# Interface mutations in a minibinder against a HigA antidote protein

The target was a bacterial HigA-family protein, the antidote component of a toxin–antitoxin addiction module. Its binding site combined an N-terminal loop, several helices and a short connecting loop, presenting nonpolar surfaces alongside charged side chains.

Target sequence: MALKMHASLAVHPGDWLKTEMVEAHGLKIGDLADHLGVTRQTVSRLLNQRQDLTADMAIRFEKLFGIDADTLMRMQIRHDLAVARGHADELSVKPLAA

Starting 81-residue minibinder: GLTEEDARAIMYELEHAVEGAVQFFKFMKRKLGDAYPSQEEALEEVKKHLFPFLKRVFGLTDEEADYFVAEGDKLWRKLAN

All structures and effects on binding were computed rather than measured.

## 1. Design with D6→E and A17→M

In binder helix 1, D6 grazed target K4, and A17 lay against target W16. Predicted affinity was much higher with both mutations, and this design became the running best. E6 reached target M5 and L9, while M17 contacted target V11, W16 and M75. The longer side chains probably covered more nonpolar surface, although their contributions were not separated.

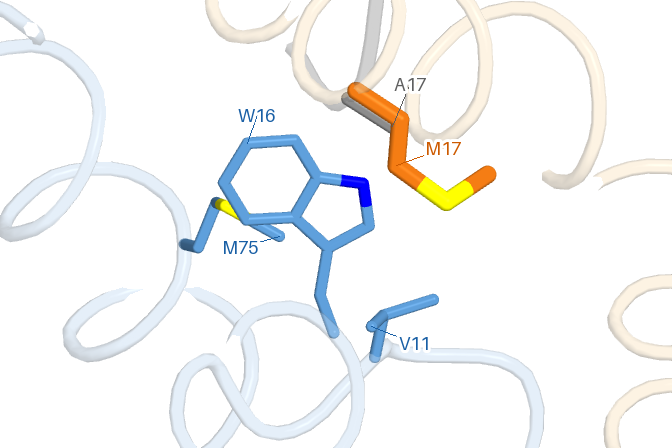
A17→M, with the old side chain gray, the new one orange, and target V11, W16 and M75 blue. Here and below, any dashes link polar atoms that lie close in one sampled model; a bond that most other predictions lack is treated as absent in the text.

## 2. Design with H49→Y and F58→I

In binder helix 2, H49 touched target A24, and F58 rested on target L9 and V11. The pair was predicted to be severely damaging and was dropped. The binder could not be placed reliably, leaving no contacts to explain the loss.

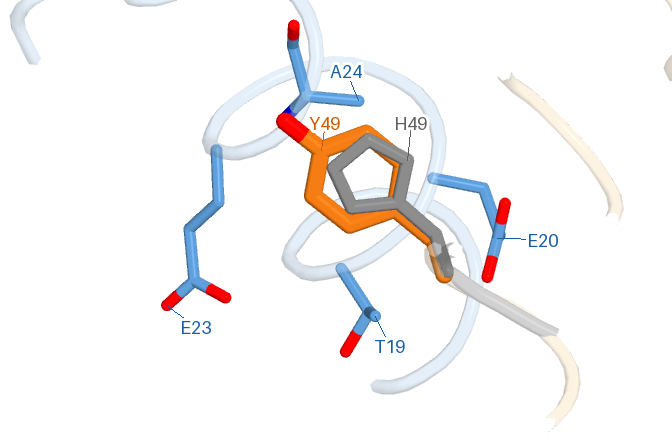
H49→Y, overlaid on the earlier design's pose, beside target T19, E20, E23 and A24.

## 3. Design with Y12→E and F53→H

Binder Y12 leaned on target R78, while F53 covered target V11, D15, W16 and T19. Predicted affinity fell below that of the running best. E12 formed a salt bridge with target R78, and H53 hydrogen-bonded to target D15 but no longer reached V11. Lost nonpolar contact may have outweighed the new polar interactions.

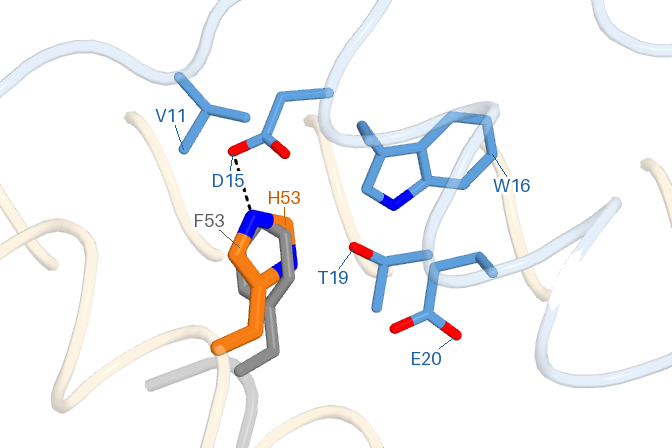
F53→H among target V11, D15, W16, T19 and E20.

## 4. Design with F24→H and H49→R

Binder F24, in helix 1, sat among target M21, H25, F65 and I67, and H49 touched target A24. The mutations were predicted to be advantageous, and both were carried forward. H24 kept those neighbors and added hydrogen bonds to target H25 and the F65 backbone. R49 contacted target T19 and A24 and formed a salt bridge with E20. Adding polar partners without sacrificing packing likely helped.

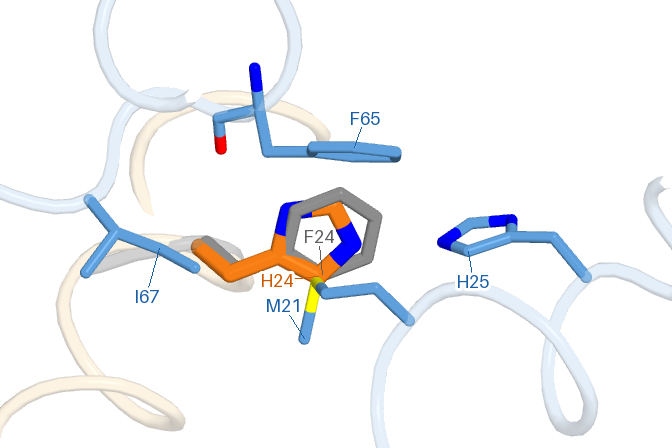
F24→H among target M21, H25, F65 and I67.

## 5. Design with E13→R

Binder E13, in helix 1, contacted target A10, hydrogen-bonded to the V11 backbone and paired with R78. Reversing its charge lowered predicted affinity, so E13 stayed. R13 hydrogen-bonded to the target L9 backbone, but the salt bridge disappeared, suggesting that a negative charge better suited this position.

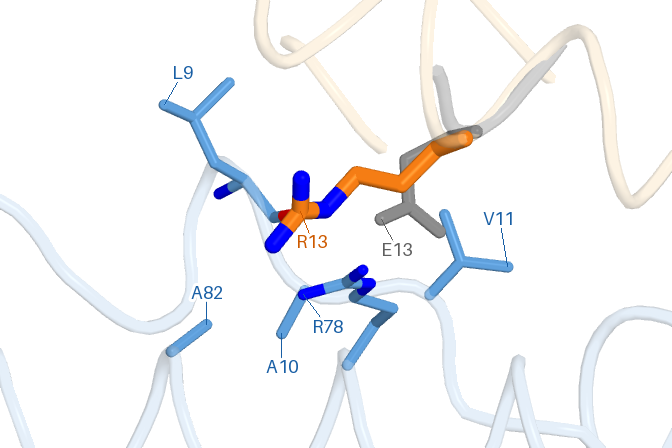
E13→R near target L9, A10, V11 and R78.

## 6. Design with E13→F and M17→F

Binder E13 linked target V11 and R78, while M17 lay against target V11, W16 and M75. This design had much lower predicted affinity than the running best. F13 retained only target V11, and F17 contacted target W16 and E20 while losing V11 and M75. Rigid rings apparently could not replace the combination of glutamate's charge and methionine's flexibility.

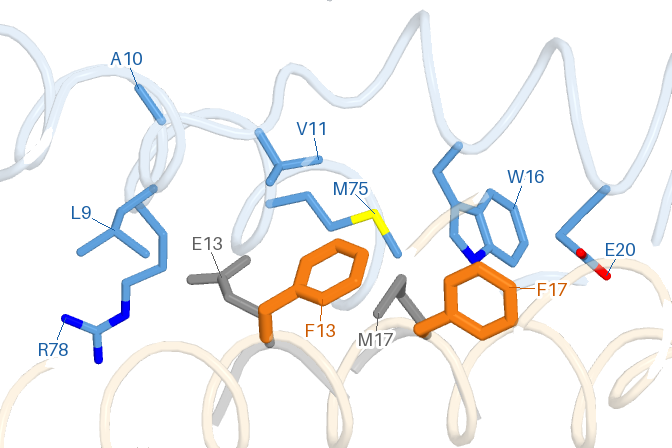
E13→F and M17→F with target V11, W16, E20, M75 and R78.

## 7. Design with F27→L and V57→Y

Binder F27, in helix 1, covered target L64, F65 and G66; V57, in helix 2, only brushed target S8, V11 and D15. Predicted affinity dropped sharply, and neither mutation was kept. The modelled complex was too uncertain to show whether a lost ring or added bulk was responsible.

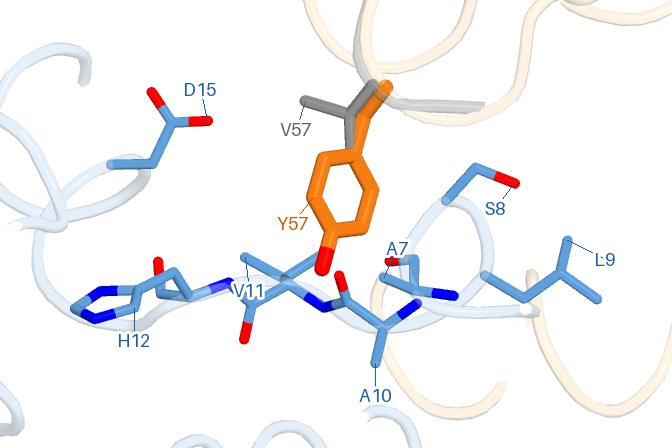
V57→Y, overlaid on the earlier design's pose, near target S8, V11, H12 and D15.

## 8. Design with H24→F and R49→E

Binder H24 hydrogen-bonded to target H25 and F65, and R49 paired with target E20. Replacing both was predicted to be highly damaging, leaving the running best unchanged. F24 preserved the packing without the hydrogen bonds, and E49 touched only target A24. The missing polar interactions probably accounted for the decline.

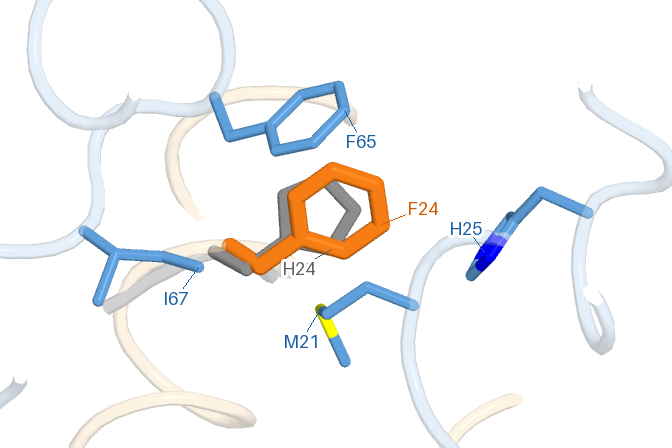
H24→F among target M21, H25, F65 and I67.

## 9. Design with H16→L

Binder H16, in helix 1, lay against target R74 and M75 and hydrogen-bonded to R74. Leucine gave higher predicted affinity and joined the running best. L16 kept both neighbors without the hydrogen bond. An aliphatic side chain may have better matched the methionine and the nonpolar stem of the arginine.

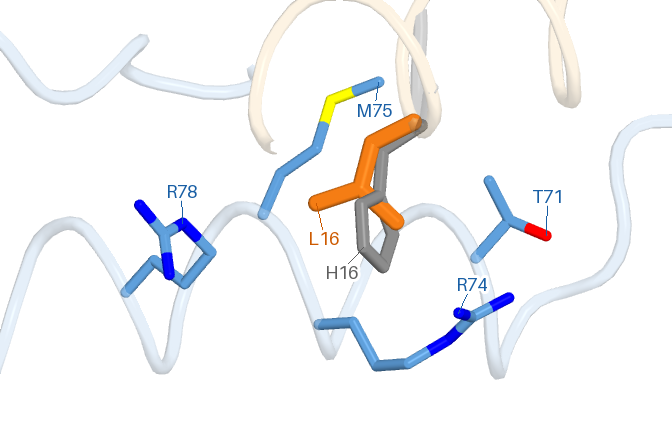
H16→L beside target T71, R74, M75 and R78.

## 10. Design with R49→E

Binder R49 contacted target T19 and A24 and formed a salt bridge with E20. The mutation was predicted to be damaging, and R49 was retained. E49 lost these contacts and placed a negative charge near target E20, probably causing repulsion. The larger loss in design 8 suggested that binder H24 also mattered, although the backgrounds differed.

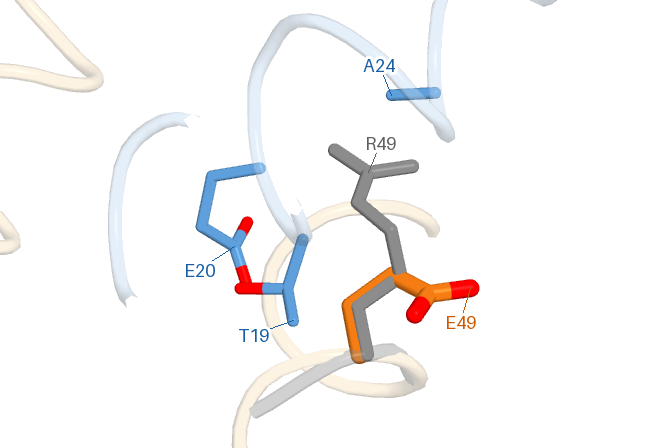
R49→E beside target T19, E20 and A24.

## 11. Design with F27→I and R56→L

Binder F27 spanned target L64, F65 and G66, while R56, in helix 2, formed a salt bridge with target D15. Predicted affinity was far below that of the running best. I27 reached only target G66, and L56 made no persistent contact. Reduced packing, the missing charge pair or both could have been responsible.

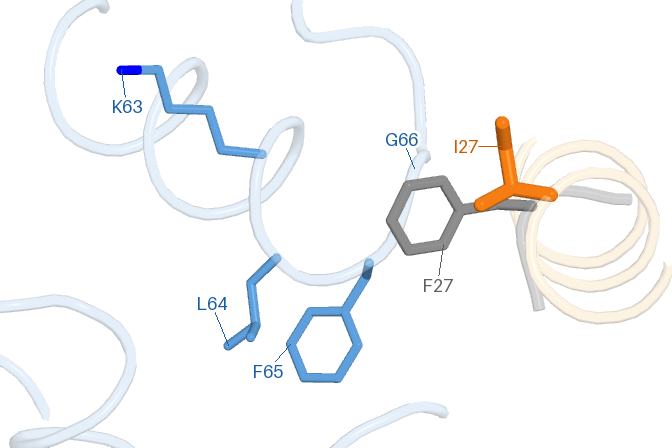
F27→I beside target K63, L64, F65 and G66.

## 12. Design with L16→Y and F27→Y

Binder L16 touched target R74 and M75, and F27 lay across target L64, F65 and G66. The tyrosines lowered predicted affinity and were not kept. Both preserved those contacts, while Y16 added target R78 and Y27 hydrogen-bonded to the target K63 backbone. The contacts alone did not explain the decline.

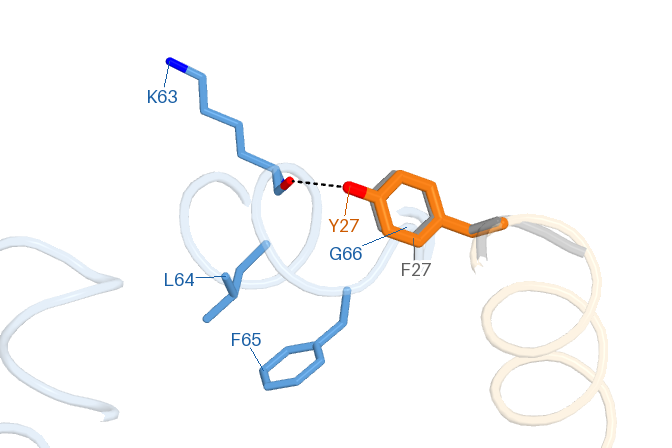
F27→Y beside target K63, L64, F65 and G66.

## 13. Design with L16→A and H24→V

Binder L16 rested on target R74 and M75, while H24 engaged target M21, H25 and F65. Shrinking both was predicted to be strongly damaging relative to the running best. A16 retained only target M75 and V24 only target M21, while binder E19 and Q23 lost hydrogen bonds to target T71. The smaller residues probably left the interface underfilled.

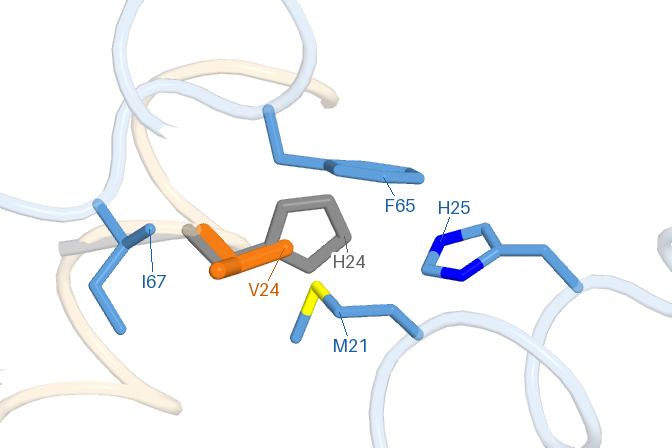
H24→V among target M21, H25, F65 and I67.

## 14. Design with Y12→T and E19→Q

In binder helix 1, Y12 touched target R78, and E19 hydrogen-bonded to target T71 and paired with R74. The mutations were predicted to be tolerated, with essentially no change, and the running best stood. T12 still touched target R78, whereas Q19 only skimmed target T71. The tyrosine ring and the salt bridge thus appeared dispensable, unless opposing effects cancelled.

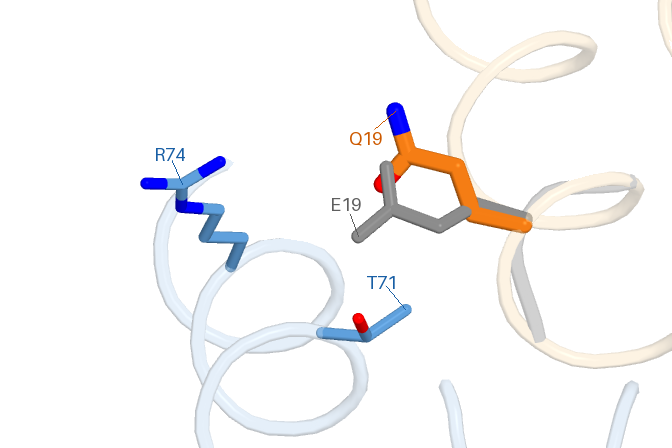
E19→Q beside target T71 and R74.

## 15. Design with Q23→Y and H24→Y

Binder Q23 hydrogen-bonded to target T71 and to both the side chain and backbone of D68; binder H24 bonded to target H25 and F65. Predicted affinity was lower, and neither mutation was adopted. The tyrosines kept hydrogen bonds to the target D68 and H25 side chains, but losing those to T71 and the backbone plausibly explained the cost.

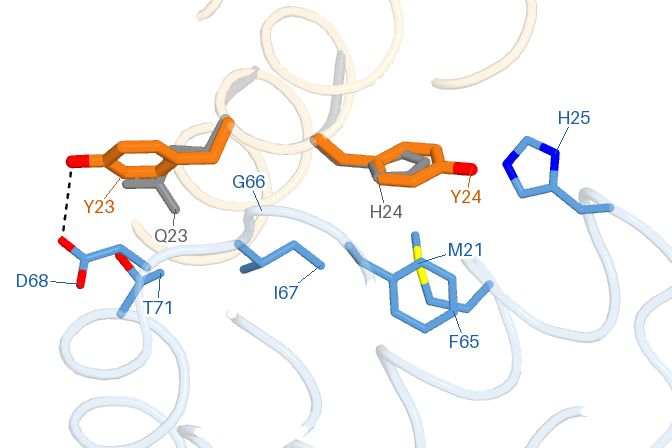
Q23→Y and H24→Y with target M21, H25, F65, D68 and T71.

## 16. Design with L16→W

Binder L16 sat against target R74 and M75. Tryptophan was predicted to be severely damaging and was not retained. It touched the same residues, but binder E19 lost its packing against target T71 and its salt bridge with R74. Because similar losses were tolerated in design 14, crowding by the large ring seemed the likelier cause.

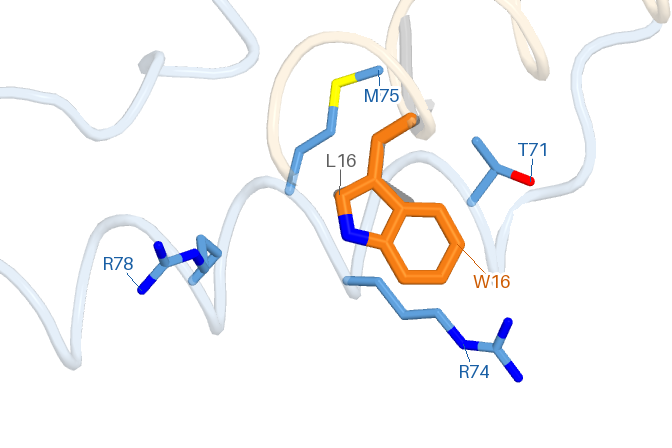
L16→W beside target T71, R74, M75 and R78.

## Overall best design and target preferences

Design 9 was the overall best, combining D6→E, H16→L, A17→M, F24→H and H49→R. Its predicted affinity was much higher than that of the starting design, and its interface was modelled with confidence.

Final sequence: GLTEEEARAIMYELELMVEGAVQHFKFMKRKLGDAYPSQEEALEEVKKRLFPFLKRVFGLTDEEADYFVAEGDKLWRKLAN

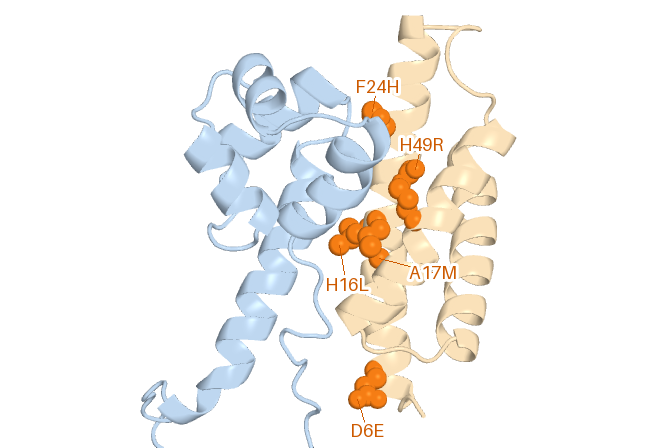
The final complex, with the target pale blue, the binder pale orange and side chains that differ from the start as orange spheres.

On binder helix 1, the predictions favored glutamate at position 13, facing target R78, and a medium-sized aliphatic residue at 16, against target R74 and M75. Paired mutations also supported E6 near target L9, flexible M17 against target V11 and W16, hydrogen-bonding Q23 and H24, and aromatic F27 over target L64 to G66. Binder positions 12 and 19 appeared more permissive.

On helix 2, the predictions favored arginine at 49, opposite target E20. Paired mutations suggested keeping R56 opposite target D15, with F53 and F58 covering the nonpolar surface around target V11. The predictions argued against charge reversal at binder positions 13 or 49, bulky rings at 16, shrinking 16 and 24 together, and combinations that removed the ring at 27.